A nanobody against an XRE family transcriptional regulator

The surface covered by this nanobody has two parts: a patch of mostly hydrophobic side chains from the target's helices and an adjoining loop, and an extended tail at the C-terminal end of the sequence. The target is an XRE family transcriptional regulator from an Elusimicrobiota bacterium, possibly just one domain of the protein.

Target sequence: MDTLAGQVGKNIRRYRMARRLSQEQLSERVDIHYTFLGHIERGNRLPSLNTLCRLAQALRVPISAFLKGISQTVPHLDP

Starting nanobody: EVQLVESGGGLVQAGGSLRLSCVASGISSDSWLMAWYRQPPGNERDWVATIIIDKLRYADSVKGRFTVSRDNAKNTLYLQMNSLEPEDTATYYCWDVINRIWGQGTLVTVSS

Predicted structure:
């Protein structure tokens, strides 16, 4: 079962690849380190709202596109 | 510095209602992924509800009785608890999932 962070990361990666951007190219456009983008895409980290908005703008999608499929994900929250 | 502060807990009779507040400050004021958890006496923390921007998810045990809402102008997350049962007795915590920050908790005691 995918985690919430995993699903968000998969959606971001899908739209990045559709734009034919490397992680380095996208991270530069949104002013984050490419290793952080890698962590986001693999579901190891969740972005701040500001970072999520910048990603949506750079990929020309609404933020809701990154949230597709999460309603089917059981939230596993590690305290 | 405290980033999340819960309040509104107290003693209430079964069938009653309470509204909990979680005021977010600093880095947590911008968090788009927040949750409510509860810890019954002598037990581990159990998930209650999650807010994802404007989407809401609830544990089956509280569906239809609890409602989460958010006032962005006040940076406050609410938990409206109705039809309270003794098994709802717990310390309730808000949790900033993005920044991995817990609040201090607020105690809710539901008596028969």
């Amino acid at each position: 079962m995918d985690t919430l962070a995993g699903q968000v990361g998969k959606n971001i990666r899908r739209y990045r690849m559709a734009r034919r951007l490397s992680q380095e190219q996208l991270s530069e456009r949104v002013d984050i380190h490419y290793t952080f983008l890698g962590h986001i895409e693999r579901g190891n980290r969740l972005p701040s709202l500001n970072t999520l908005c910048r990603l949506a703008q750079a990929l020309r999608v609404p933020i809701s596109a990154f949230l597709k499929g999460i309603s089917q994900t059981v939230p596993h929250l590690d305290p | 510095e405290v980033q999340l502060v819960e309040s509104g807990g107290g003693l209430v009779q079964a069938g009653g209602s309470l509204r909990l507040s979680c005021v977010a400050s600093g880095i947590s004021s911008d968090s788009w992924l927040m949750a409510w958890y509860r810890q019954p006496p002598g037990n581990e923390r159990d998930w209650v509800a999650t807010i994802i921007i404007d989407k809401l998810r609830y544990a089956d045990s509280v569906k239809g009785r609890f409602t989460v809402s958010r006032d962005n102008a006040k940076n406050t997350l609410y938990l409206q608890m109705n039809s309270l049962e003794p098994e709802d007795t717990a310390t309730y915590y808000c949790w900033d999932v993005i920044n991995r920050i817990w609040g201090q908790g607020t105690l809710v005691t539901v008596s028969s």

All structures and effects on binding described here were predicted by a model, and none was measured in the lab. Residues are numbered sequentially along each chain, without an antibody numbering scheme.

In the starting design, the binder's CDR1 put W32 against target L46, L49 and L52, with a hydrogen bond to the backbone of P47, while binder L33 met target L4. CDR2 lay against target L4, L67 and the start of the tail. CDR3 and several framework aromatics covered target L46, P75, L77 and P79. Each mutant was made from the best design so far and compared with it.

The first mutation, I52D in CDR2, was expected to reduce affinity. The isoleucine had rested against target L4 and L67, and with aspartate there the binder could not be placed reliably. A carboxylate gets little in return for shedding its water among leucines, which probably explains the result. The isoleucine stayed.

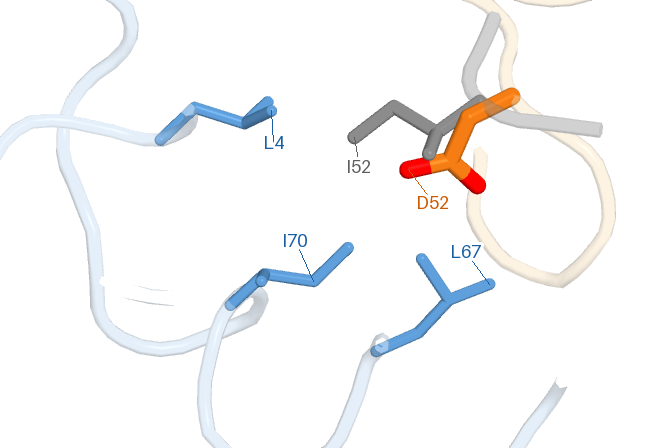
I52D laid onto the earlier design's pose, with the old side chain in gray, the new one in orange, and target L4, L67 and I70 in blue. In every panel, a dashed line is a polar contact in that particular model; the discussion ignores those that don't recur across predictions.

For R57F, also in CDR2, the predicted effect was positive. Arginine had hydrogen-bonded to the backbone of target I70 and S71. Phenylalanine gave up those bonds but kept contact with S71 and reached V74, suggesting that a flat nonpolar face suited the tail. Elsewhere, binder T50 met target V74, and binder D30 formed a backbone-to-backbone hydrogen bond with target L49. R57F was carried forward.

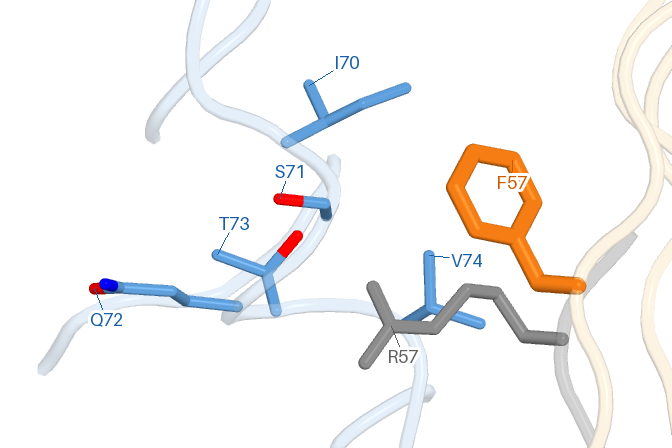
R57F beside the target stretch from I70 to V74.

I53F, in the same loop, was expected to enhance affinity. Isoleucine had only grazed target L52, I63 and L67, whereas phenylalanine settled against them and against L49. Filling this hydrophobic patch apparently outweighed the loss of the new D30 hydrogen bond and of binder I52's contact with target L67. The best design so far now carried I53F/R57F.

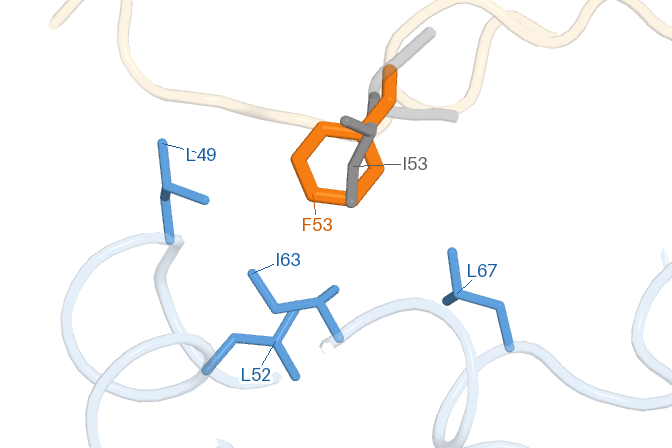
I53F with target L49, L52, I63 and L67.

K55R in CDR2 left predicted affinity about the same. Lysine had no consistent partner on the target, and arginine merely brushed L67, I70 and S71. The swap preserved the charge and added little contact, and it was not kept.

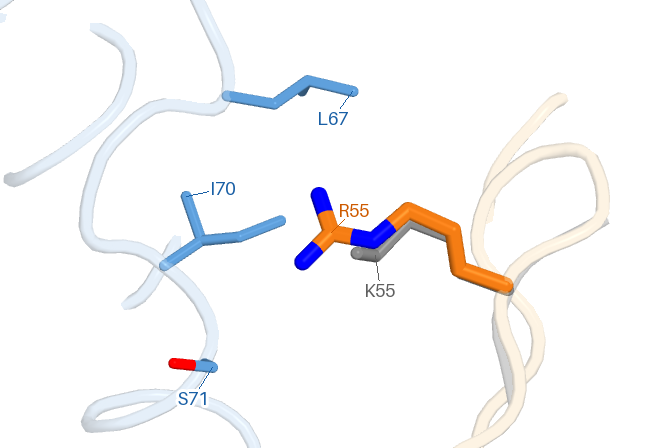
K55R near target L67, I70 and S71.

In CDR3, R100W had a strongly negative predicted effect. The binder's arginine had been close to target R45, so removing a like charge might have seemed helpful, yet the mutant had no dependable binding pose. The bulky ring may have disturbed the loop, but the contacts do not establish a cause. Arginine was retained.

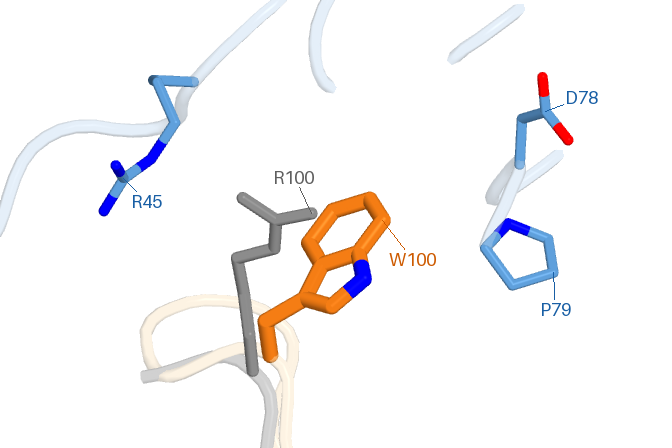
R100W with target R45, D78 and P79.

V97G, also in CDR3, was expected to enhance affinity. Valine and glycine both made only marginal contact with target L46, and the differences appeared elsewhere. Binder L33 gained contact with target L77, binder Y37 with P79, and binder I52 with P75, while binder R100 was no longer near target R45. Binder W47 lost target P75, and I52 lost target I70. Removing a branched side chain may have let the tail settle differently against the nanobody. The best design so far became I53F/R57F/V97G.

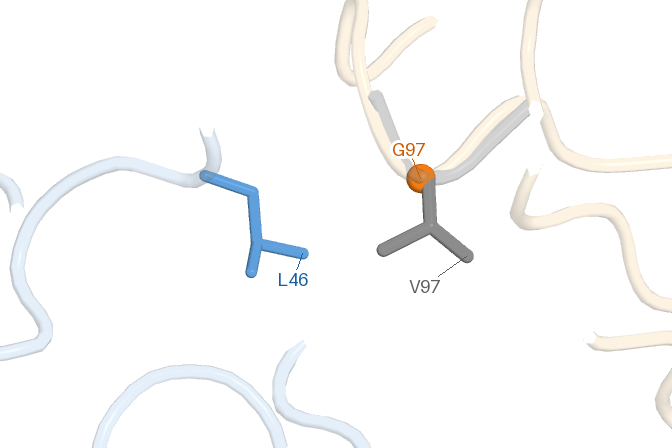
V97G beside target L46.

Next door, I98V had a neutral predicted effect. Isoleucine had leaned on target L46, while the shorter valine only skimmed L46, P47 and S48. Binder W32 gained contact with target L4, and binder K55 and F57 lost theirs with target S71. These shifts may have balanced out, and the mutant was set aside.

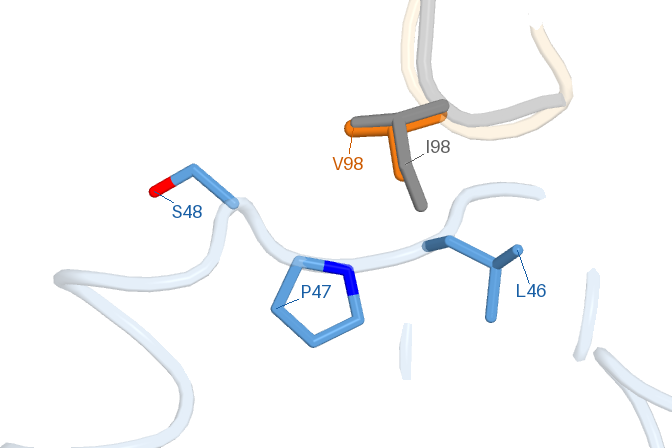
I98V with target L46, P47 and S48.

K55R was tried again, now alongside G97, and made no appreciable difference to expected affinity. Here lysine rested against target S71, and arginine exchanged that for glancing contact with L67 and I70. Lysine stayed in place.

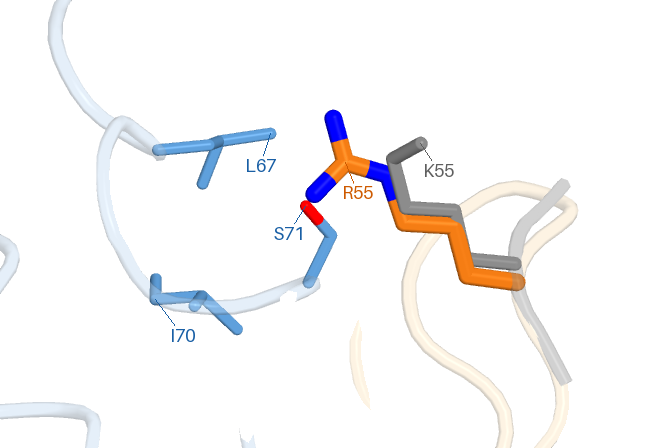
K55R and the target residues L67, I70 and S71.

The double mutant D30A/G97A, spanning CDR1 and CDR3, was expected to reduce affinity. Binder position 30 lost its faint contact with target L49, and alanine at 97 engaged target L46 no more than glycine had. CDR2 contacts also shifted, with binder I52 leaving target L4 and P75 for I70. The added methyl at 97 could have undone some of glycine's benefit, but neither mutation was tested alone, so neither can take the blame. Both were dropped.

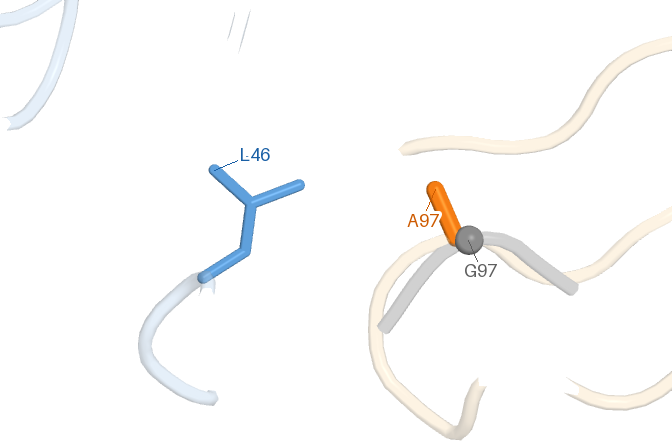
G97A beside target L46.

The predicted effect of I98M in CDR3 was strongly negative. Methionine lay against target S48 instead of L46, trading a hydrophobic partner for a small polar one. Binder I52 and F57 also lost target P75, while gaining I70 and V74 respectively. The longer, unbranched chain may have shifted the fit along the tail, though these changes do not fully explain the size of the drop. The mutant was discarded.

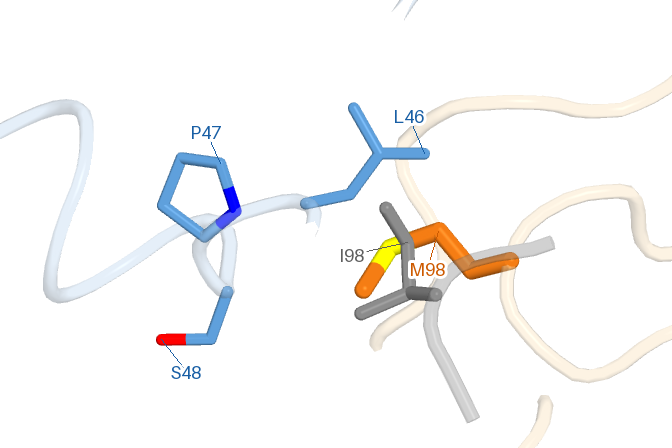
I98M with target L46, P47 and S48.

Back in CDR2, F57K was expected to reduce affinity sharply. The ring had been seated against target S71 and P75, whereas lysine made only light contact with I70, S71 and T73. Among other shifts, binder Y37, W47 and I52 lost target P79, V74 and L4 respectively. A flexible charged chain was probably a poor substitute for a broad surface supporting the tail, and phenylalanine remained.

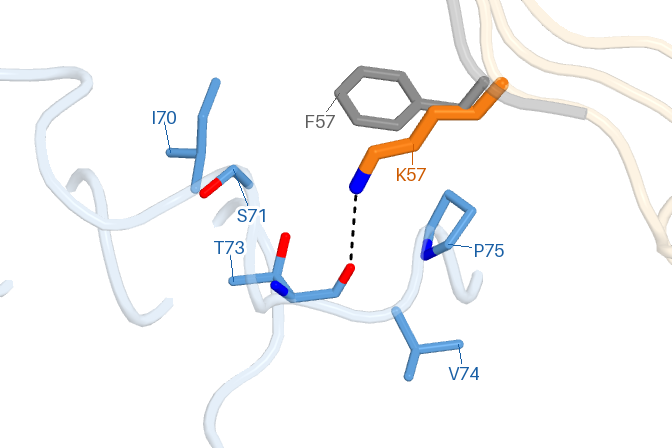
F57K with target I70, S71, T73, V74 and P75.

A35F, at the end of CDR1, had a negative predicted effect. Phenylalanine made solid contact with target L77, which alanine had hardly reached. However, binder T50 lost that same leucine, and binder K55 and F57 lost target S71. The ring seems to have displaced existing contacts to make its own, so the added bulk was not kept.

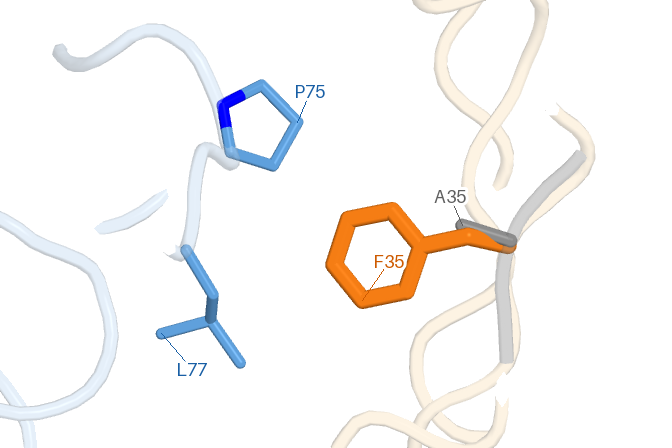
A35F near target P75 and L77.

With F57L, a large reduction in affinity was expected. Leucine kept this CDR2 position's contact with target P75 but not with S71. Binder W47 replaced I52 against target P75, and binder R100 again came near target R45. Hydrophobicity alone appeared insufficient here, suggesting that the ring's size or flatness mattered. The best design so far was unchanged.

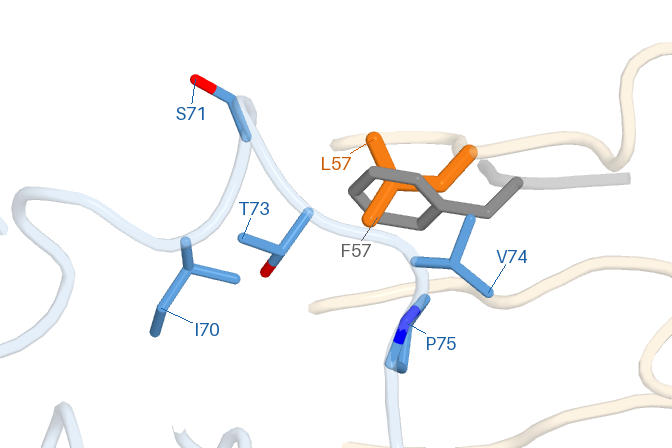
F57L with target I70, S71, T73, V74 and P75.

F53W enlarged another CDR2 aromatic, and its predicted effect was strongly negative. In the best design so far, phenylalanine contacted target L49, L52 and L67. Tryptophan held L49 and reached I63 but lost L52 and L67, perhaps because the larger ring system could not sit the same way among the helices. It was rejected.

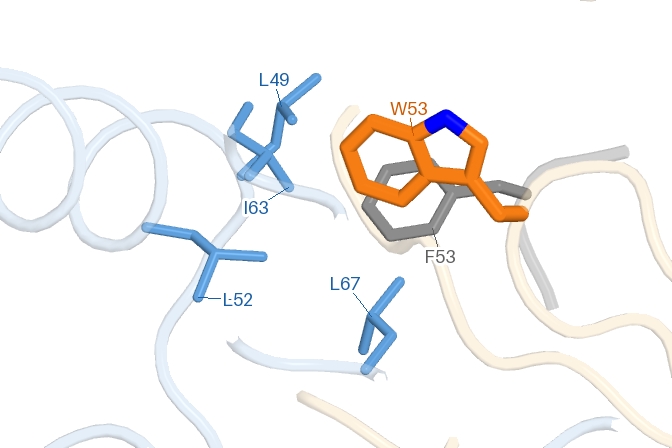
F53W among target L49, L52, I63 and L67.

In CDR1, W32T was expected to reduce affinity greatly. Tryptophan had covered target L46, L49 and L52 while hydrogen-bonding to the backbone of P47, and the threonine mutant could not be positioned with confidence. Threonine can also donate a hydrogen bond, but it was probably far too small to do both jobs. Tryptophan stayed.

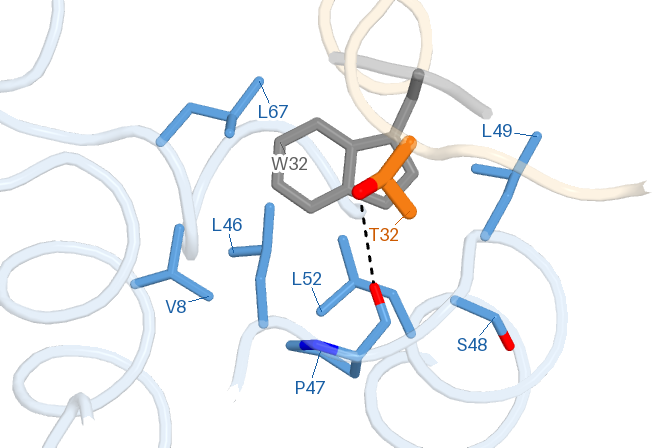
W32T with target V8, L46, P47, S48, L49, L52 and L67.

For the neighboring mutation L33D, the predicted effect was strongly negative. Leucine had bridged target L4 in a helix and L77 in the tail, and aspartate left no convincing arrangement of the complex. As with I52D, the likely cause was a charge placed among nonpolar side chains. The mutation went no further.

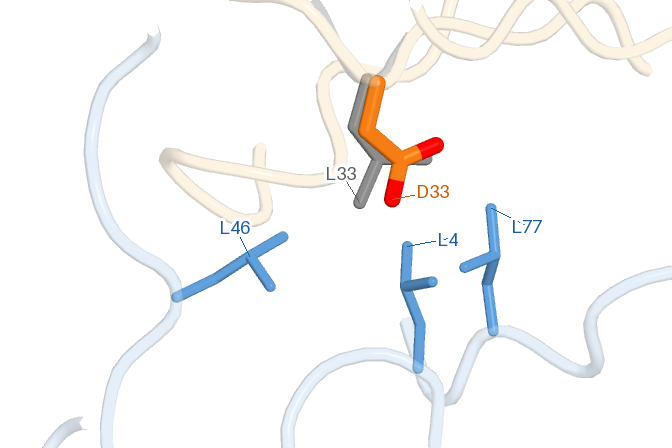
L33D with target L4, L46 and L77.

F53V in CDR2 was expected to reduce affinity. Valine still reached target L67 but lost L49 and L52. Contacts along the tail rearranged, and the backbone hydrogen bond between binder D30 and target L49 returned without making up the difference. Taken with the isoleucine and tryptophan results, this suggested a site fitted to about the size and shape of phenylalanine, which was retained.

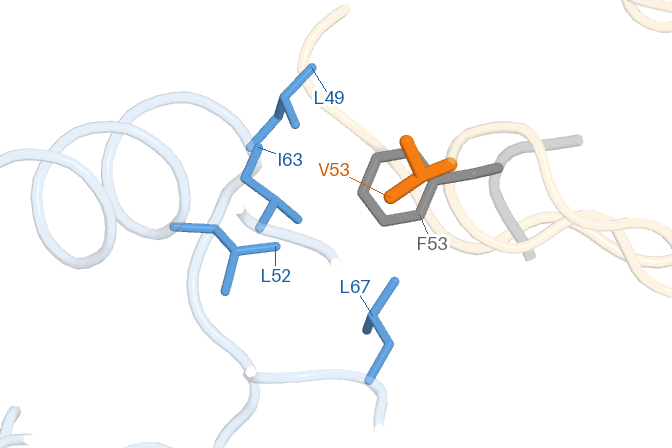
F53V among target L49, L52, I63 and L67.

D30L/I98V combined CDR1 and CDR3 mutations, and the predicted effect was positive. Leucine at 30 had no lasting target contact where aspartate had grazed L49, and valine at 98 traded firm contact with target L46 for a light touch on L46, P47 and S48. Binder R100 gained contact with target P79, while binder K55 and F57 lost S71. I98V alone had been neutral, which points to D30L or to the combination, although the contacts offer no clear mechanism. Both mutations were carried forward.

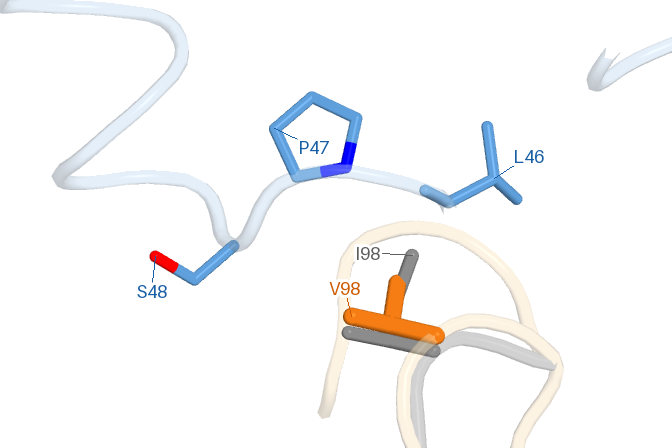
I98V from the D30L/I98V mutant, with target L46, P47 and S48.

F57H in CDR2 was expected to reduce affinity. Phenylalanine now lay along target Q72, T73 and P75, whereas histidine rested against V74. Binder I52 moved from target P75 to I70, and binder R100 switched its hydrogen bond from the backbone of target D78 to that of N44. The smaller, more polar ring probably supported the tail less well, and it was not adopted.

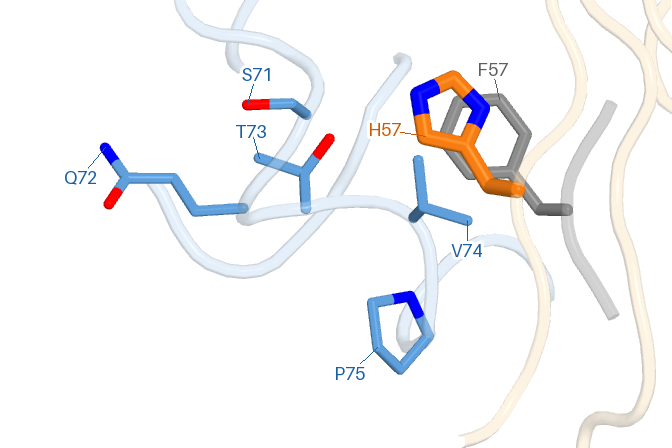
F57H beside the target stretch from S71 to P75.

The best design overall was D30L/I53F/R57F/V97G/I98V. Its predicted affinity was far better than that of the starting nanobody, and its interface was modelled with confidence.

Final nanobody: EVQLVESGGGLVQAGGSLRLSCVASGISSLSWLMAWYRQPPGNERDWVATIIFDKLFYADSVKGRFTVSRDNAKNTLYLQMNSLEPEDTATYYCWDGVNRIWGQGTLVTVSS

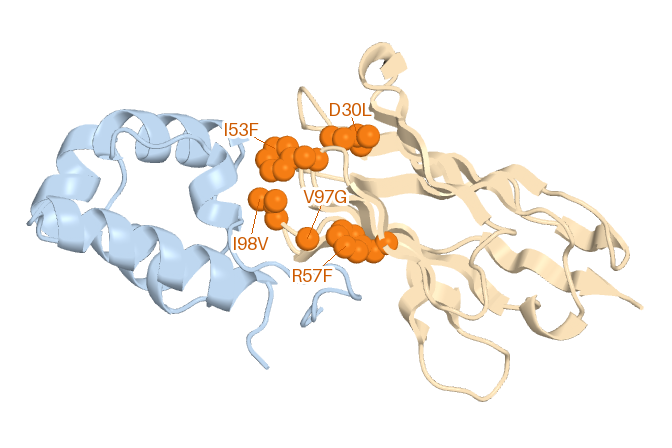
The whole final complex, with the target in pale blue, the binder in pale orange and the side chains that differ from the start as orange spheres.

Against this target, the predictions favor a binder that covers both the helical patch and the tail with well-fitted nonpolar side chains. On the patch, that means tryptophan at binder position 32, spanning target L46, L49 and L52 and bonding to the P47 backbone, and phenylalanine at 53, which outperformed isoleucine, valine and tryptophan. Binder L33 and I52 link target L4 to the tail and are best kept hydrophobic.

Along the tail, the predictions prefer phenylalanine at binder position 57 to arginine, lysine, leucine or histidine. Binder Y37, W47, T50, W95 and W102 line target V74, L77 and P79, though they were never varied. In CDR3, the favored residues are glycine at 97, valine or isoleucine at 98, and arginine at 100, which meets target D78 and P79. Binder position 55 accepts lysine or arginine equally, and leucine at 30 has support only in combination with V98. The changes to avoid are aspartate at 33 or 52, a small replacement for W32, methionine at 98, and oversized rings at 35, 53 or 100.